Mutating a minibinder against a bacterial NifU family protein

The target was a bacterial SUF system NifU family Fe-S cluster assembly protein.

Target sequence: MMNDLRDLYQELILEHSRKPRNFGKLDKYDYYERGSNPLCGDQYELFIKCDDRIISDISFSGSGCAISQASASVMTDVIKGKSIKTAQDYINGFSKVITNGEPSEGLPTRLQAFAGVHNFPVRVKCAILPWRILEAVIKKIEHLKNNNS

Starting binder sequence: SPRDAAAWFLLLMMLDGGPEQVAADFKEMKNQDKEFFKEVVKALKEYLKEVPGKLAPEQIANIRKALEAMRKKYPDDPDIQKFVEEMEKILNQ

Predicted starting complex, target first:
Amino acid sequence: MMNDLRDLYQELILEHSRKPRNFGKLDKYDYYERGSNPLCGDQYELFIKCDDRIISDISFSGSGCAISQASASVMTDVIKGKSIKTAQDYINGFSKVITNGEPSEGLPTRLQAFAGVHNFPVRVKCAILPWRILEAVIKKIEHLKNNNS
Amino acid sequence: SPRDAAAWFLLLMMLDGGPEQVAADFKEMKNQDKEFFKEVVKALKEYLKEVPGKLAPEQIANIRKALEAMRKKYPDDPDIQKFVEEMEKILNQ
Repeated sequence: MMNDLRDLYQELILEHSRKPRNFGKLDKYDYYERGSNPLCGDQYELFIKCDDRIISDISFSGSGCAISQASASVMTDVIKGKSIKTAQDYINGFSKVITNGEPSEGLPTRLQAFAGVHNFPVRVKCAILPWRILEAVIKKIEHLKNNNS
Repeated sequence: SPRDAAAWFLLLMMLDGGPEQVAADFKEMKNQDKEFFKEVVKALKEYLKEVPGKLAPEQIANIRKALEAMRKKYPDDPDIQKFVEEMEKILNQ
């Protein structure tokens, strides 16, 4: 367990100096959203392709602090291929992990690795920003389905 | 572990720049739990010894700026001053 988390943390440090995973605009996407944290200057965009309530592809672009970028990189990695329902469950679980520092049942280990952020309350907003953008996209998806009737 | 997670996120924050906020975060962690602080410091020193050859020069410069902010902001805190001295020694190797 320790070695697995150490490998993740070292990978996140390396990504800080180069392009993260799932970075850039998708060639084909169905949904787009952006968000910022004006207090620390984080700015991100999210591109999502959704097929039959499955997030079949996801990427992000933008800039920000190392914590928000690491959060976006891991988020896109674990969300790709998941249902809208699972994505919402991950949003809720991750919010608890970074706020309380406690494991969340059913949450991928890479997301639980962010528990250390709760020791730095000012940085919780950095970690959650990509997930708030994802949540906004999910609301758009549900709103558009209601309006298609 | 909780101490390892805190050490890695502190290191990640030091890489970003923003040395005044990093210094404040570090001091606040010590004020809340001095024993946890000691464990985090031990873990951070171990990780810094393993990482310097993999960090870009800009990242190392940001760590030094964070350490300098700590030194200047908390001159009367012997635990922080000792930490700064030990970290700088590691970076200078």

All structures and changes in binding described here were computed, not measured.

The first mutant had lysine in place of Gln32 and methionine in place of Tyr47. The predicted outcome for target engagement was essentially no change. Binder position 32 made no lasting contact either way. In the third helix, Tyr47 had rested against target Arg6, which methionine only grazed, suggesting that this contact mattered little. Neither mutation was kept.

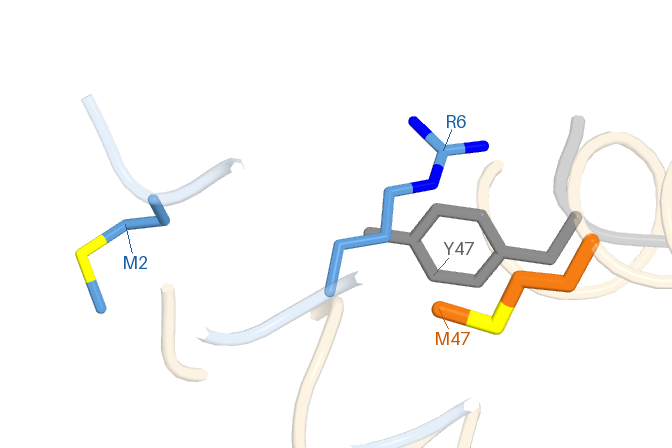
Methionine in place of Tyr47 near target Met2 and Arg6, with the old side chain gray, the new one orange and target residues blue. These views use one predicted model apiece and draw its polar contacts as dashes; the text counts only contacts that most of the models share.

With methionine in place of Phe9 and alanine in place of Met29, the binder was predicted to bind far more readily. Met9, in the first helix, kept phenylalanine's contacts with target Ile67, Phe114, Gly116, Val117 and Phe120. Ala29, in the second, met target Phe120, which Met29 had not steadily touched. Smaller or more flexible groups may have fitted this hydrophobic patch better. Both mutations were carried forward.

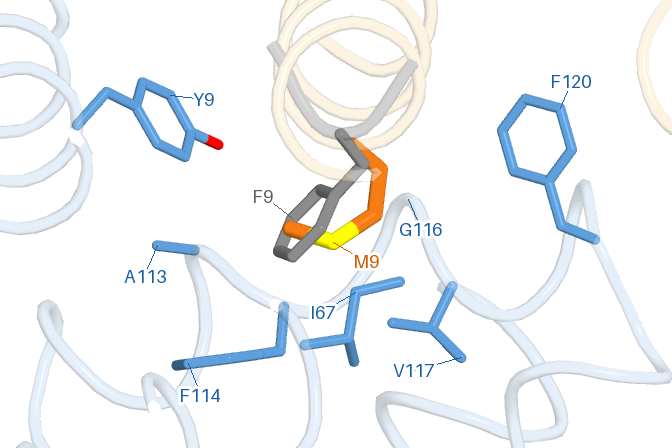
Methionine in place of Phe9, with target Ile67, Phe114, Val117 and Phe120.

Valine in place of Ala6, tyrosine in place of Met13 and glutamate in place of Asp16 together seemed highly unfavorable to predicted binding. No reliable complex emerged. Previously, Ala6 had touched target Asn119, Met13 had lain against target Ile67, Phe120 and Arg123, and the loop residue Asp16 had hydrogen-bonded to target His16 and Ala66. All three replacements were larger, so crowding was a possible cause.

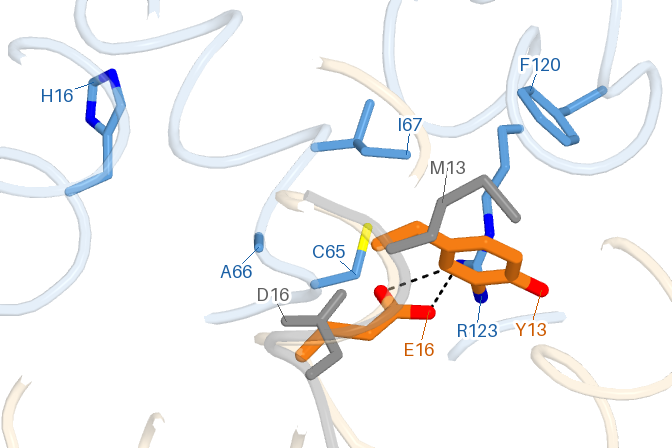
Glutamate in place of Asp16 and tyrosine in place of Met13, with target His16, Ala66, Phe120 and Arg123.

For isoleucine in place of Asp16 and alanine in place of Leu44, the computed outcome was a large loss. Isoleucine touched target Ala66 and Ile67, but its side chain could not form aspartate's hydrogen bonds, and the binder shifted. Binder position 44 made no steady target contact, although shortening it may have loosened the fold.

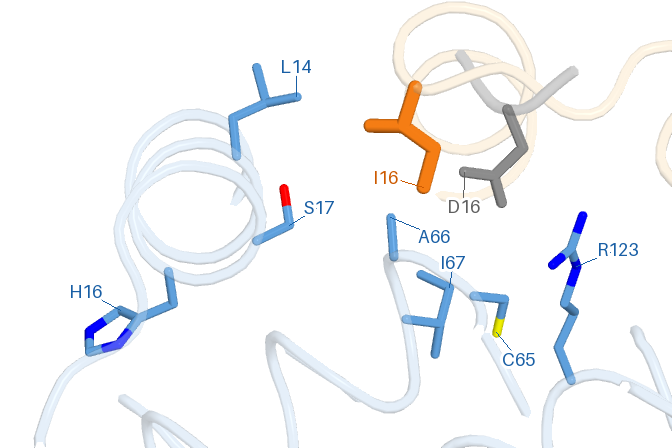
Isoleucine in place of Asp16, with target His16, Cys65, Ala66 and Ile67.

Given glutamine in place of Met9, aspartate in place of Tyr47 and serine in place of Ala56, the binder was expected to bind far less readily. It could not be placed with confidence. Tyr47 and Ala56 had only brushed target Arg6 and Ser17, respectively. A polar amide on Met9's hydrophobic patch was a plausible cause, though not an isolated one.

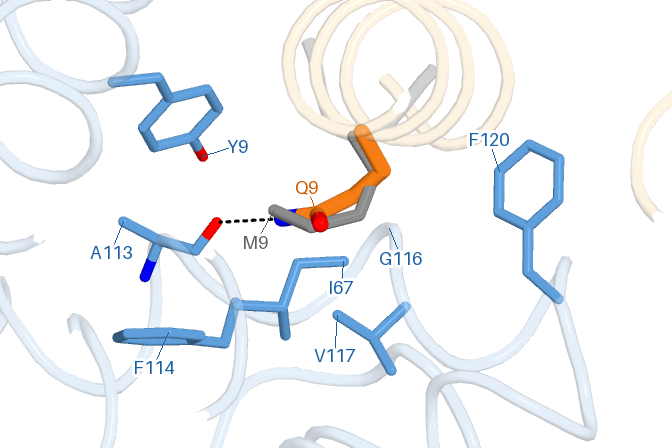
Glutamine in place of Met9, with target Ile67, Phe114, Val117 and Phe120.

Alanine in place of Met9, phenylalanine in place of Tyr47 and alanine in place of Glu58 appeared favorable to predicted binding. Ala9 retained target Gly116, Val117 and Phe120 but gave up Ile67 and Phe114, while binder Leu12 picked up Ile67. Phe47 still only grazed target Arg6, and position 58 stayed off the interface. The first helix may have settled differently, but no single mutation could be credited. This became the best design so far.

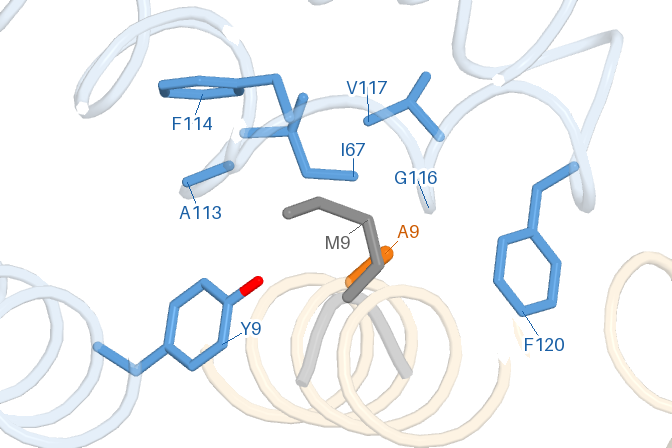
Alanine in place of Met9, with target Gly116, Val117 and Phe120.

The predicted result of asparagine in place of Trp8 and glutamate in place of Gly17 was a large loss. Trp8, in the first helix, had covered target Tyr9 and Ile13, and the backbone of Gly17, in the loop, had hydrogen-bonded to target Arg123. Neither replacement held a steady contact, and binder Asp16 lost target His16.

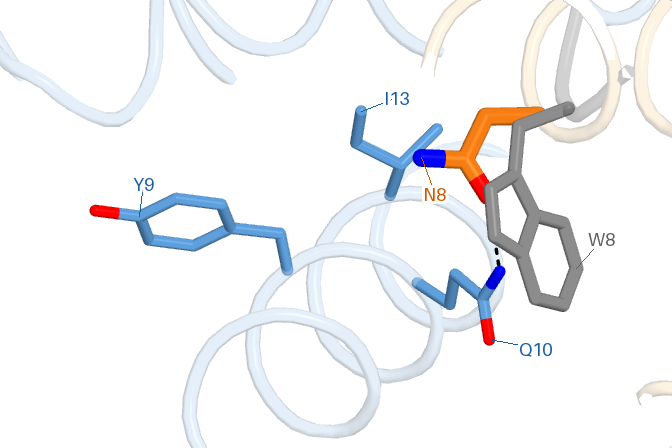
Asparagine in place of Trp8, with target Tyr9, Gln10 and Ile13.

Carrying methionine in place of Ala9 and leucine in place of Met13, the binder was predicted to bind about as before. Leu13 preserved the contacts with target Ile67, Phe120 and Arg123, as suited a similarly sized hydrophobic residue. Met9 additionally reached target Tyr9, Ile67 and Phe114, but binder Leu12 lost Ile67, perhaps offsetting any gain. The best design so far stood.

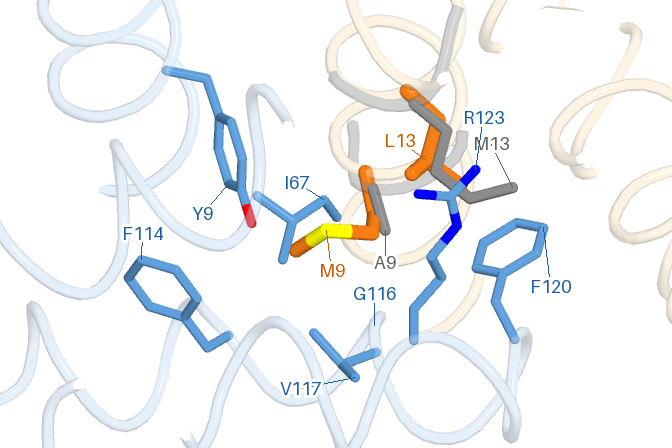
Methionine in place of Ala9 and leucine in place of Met13, with target Tyr9, Ile67, Phe120 and Arg123.

Glutamate in place of Asp4, combined with glutamate in place of Gly17, looked unfavorable to modelled binding. In the first helix, position 4 traded contact with target Met2 for a salt bridge to target Arg6. Glu17 lacked glycine's bond to target Arg123, and binder Asp16 left target His16 and paired with Arg123. The new salt bridges apparently did not compensate for the disturbed loop.

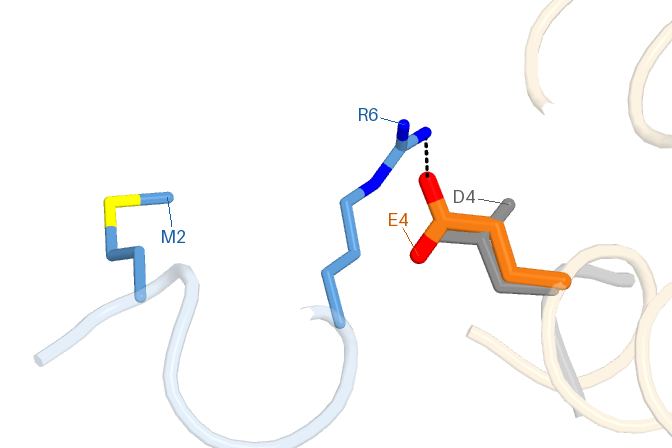
Glutamate in place of Asp4, with target Met2 and Arg6.

With asparagine in place of Trp8 and aspartate in place of Glu28, the computed outcome was a large loss. Asn8 hydrogen-bonded to target Gln10 but left Tyr9 and Ile13, and binder Asp16 lost target His16. Since binder position 28 had no steady target contact, removing the broad aromatic ring was the likelier cause.

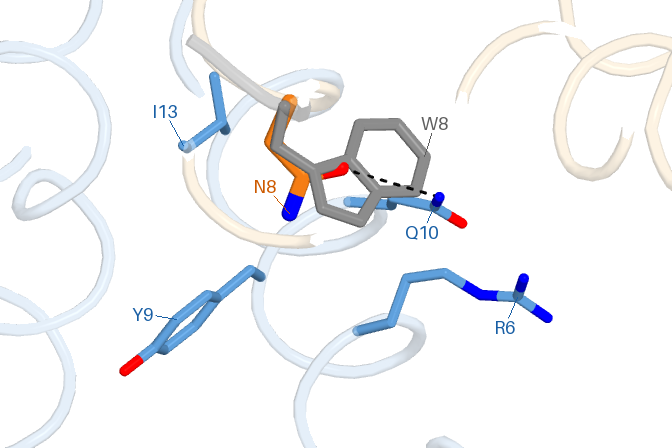
Asparagine in place of Trp8, with target Tyr9, Gln10 and Ile13.

Bearing glutamate in place of Asp4 and asparagine in place of Trp8, the binder was expected to bind much less readily. Glu4 lost target Met2 and formed no salt bridge this time. Asn8 touched target Tyr9 but not Ile13, and binder Asp16 lost its bonds to target His16 and Ala66. Asparagine again seemed too small and polar to replace tryptophan.

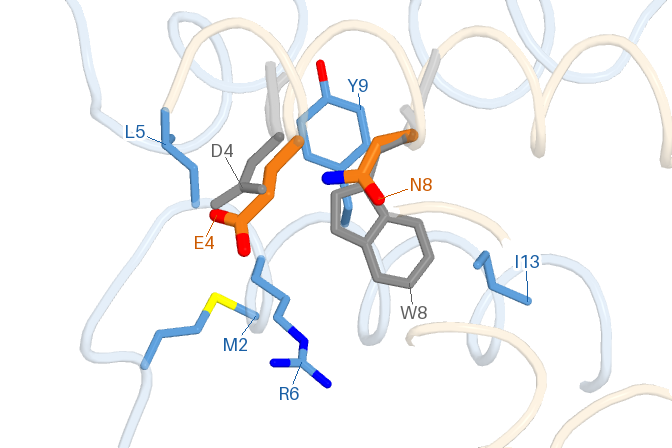
Asparagine in place of Trp8 and glutamate in place of Asp4, with target Met2, Tyr9 and Ile13.

Glutamine in place of Asp25 and aspartate in place of Phe47 appeared strongly unfavorable to predicted binding, yielding no trustworthy complex. Asp25, in the second helix, had formed a salt bridge with target Arg123 that neutral glutamine could not reproduce. Phe47 had merely skimmed target Arg6, but aspartate there had now featured in two unplaceable mutants and may have destabilized the binder.

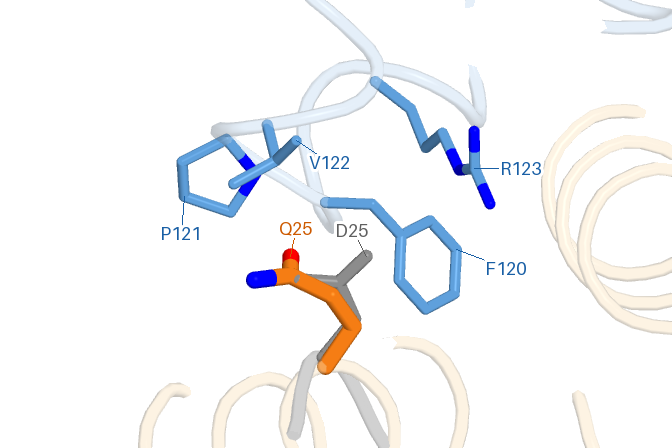
Glutamine in place of Asp25, with target Phe120, Val122 and Arg123.

The modelled effect of serine in place of Asp16 and alanine in place of Glu50 was a large loss. Ser16 hydrogen-bonded to the backbone of target Ala66 but did not hold target His16. Ala50, in the third helix, gave up the salt bridge to target Arg6. Either missing carboxylate could have been responsible.

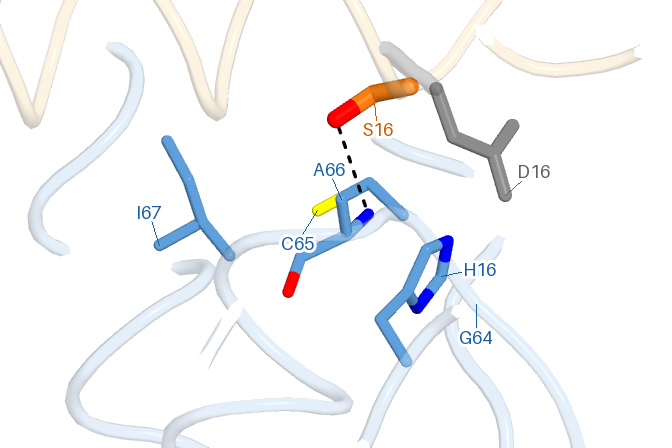
Serine in place of Asp16, with target His16, Cys65 and Ala66.

With methionine in place of Ala9, isoleucine in place of Asp16 and glutamate in place of Gly17, the binder was predicted to bind far less readily. Met9 added target Tyr9, and Glu17 bonded to the target backbone at Ala66 and Ile67 and formed a salt bridge with Arg123. However, Ile16 lost target His16, the binder shifted, and its Leu12 and Met13 both left Ile67. The new bonds seemingly came at the cost of the original fit.

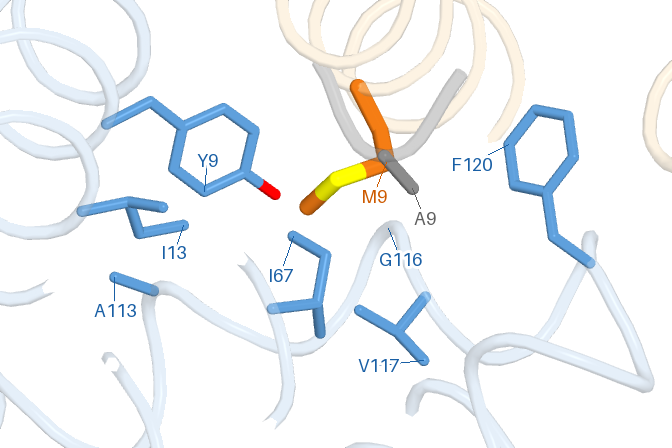
Methionine in place of Ala9, with target Tyr9, Gly116, Val117 and Phe120.

Phenylalanine in place of Ala5, isoleucine in place of Leu12 and serine in place of Val22 seemed very unfavorable to computed binding. In the first helix, Phe5 pressed against target Leu5, Tyr9 and Ala115, where alanine had only grazed the surface, and Ile12 added target Ile13 and Ala66 to Ile67. Ser22, like valine, brushed target Arg123. Binder Leu10 lost target Phe120 and Asp16 lost target His16, suggesting that the added bulk interfered.

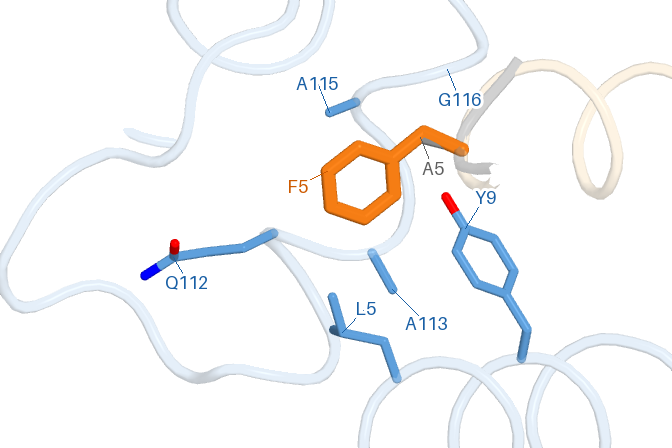
Phenylalanine in place of Ala5, with target Leu5, Tyr9 and Ala115.

For methionine in place of Leu12 and tyrosine in place of Gly17, the predicted outcome was a large loss. Met12 kept target Ile67 and added Ile13 and Ala66, but Tyr17 lost the backbone bond to target Arg123, and binder Asp16 again left target His16. The loop may have depended on glycine's small size and backbone freedom.

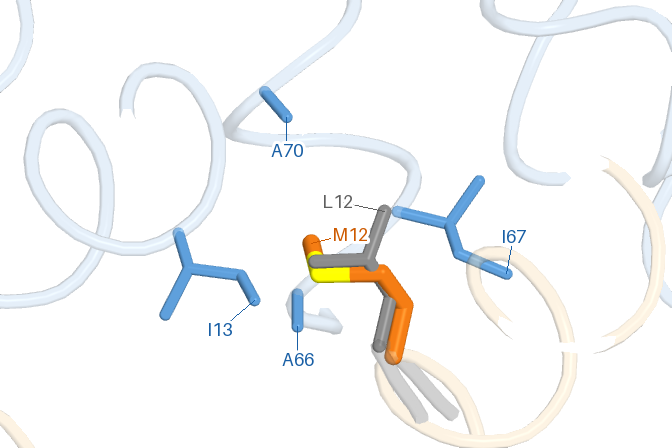
Methionine in place of Leu12, with target Ile13, Ala66 and Ile67.

The best design overall had alanine in place of Phe9, Met29 and Glu58, and phenylalanine in place of Tyr47. It was predicted to bind far better than the starting design, with a confidently modelled interface.

Final binder sequence: SPRDAAAWALLLMMLDGGPEQVAADFKEAKNQDKEFFKEVVKALKEFLKEVPGKLAPAQIANIRKALEAMRKKYPDDPDIQKFVEEMEKILNQ

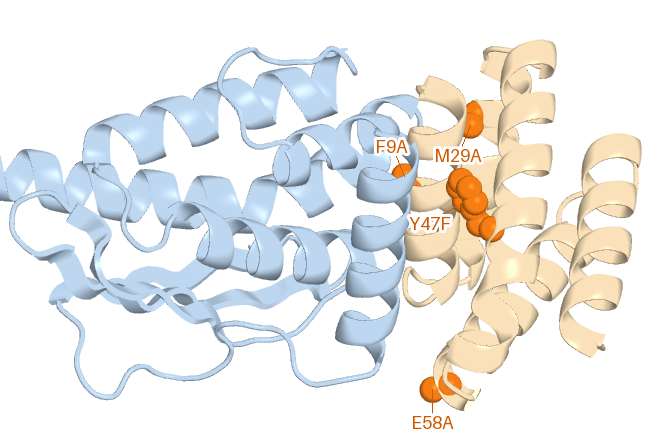
The final complex, with the target pale blue, the binder pale orange and side chains that differ from the start as orange spheres.

The predictions favored a hydrophobic first helix, with Trp8 over target Tyr9 and Ile13, Leu12 against target Ile67, and methionine or leucine at binder position 13 against target Ile67, Phe120 and Arg123. Alanine or methionine suited binder position 9, facing target Gly116, Val117 and Phe120, while the binder's small Ala29 also met Phe120.

Around this patch, they favored Asp16 bonded to target His16 and Ala66, Gly17 and Asp25 engaging target Arg123, and Glu50 paired with target Arg6. They argued against polar residues at binder positions 8 and 9, aspartate at 47, extra bulk at 5, and replacing Asp16 or Gly17, although each of these was tried only alongside other mutations. Across the mutants, preserving the loop's hold on target His16 appeared to matter more to predicted binding than adding contacts.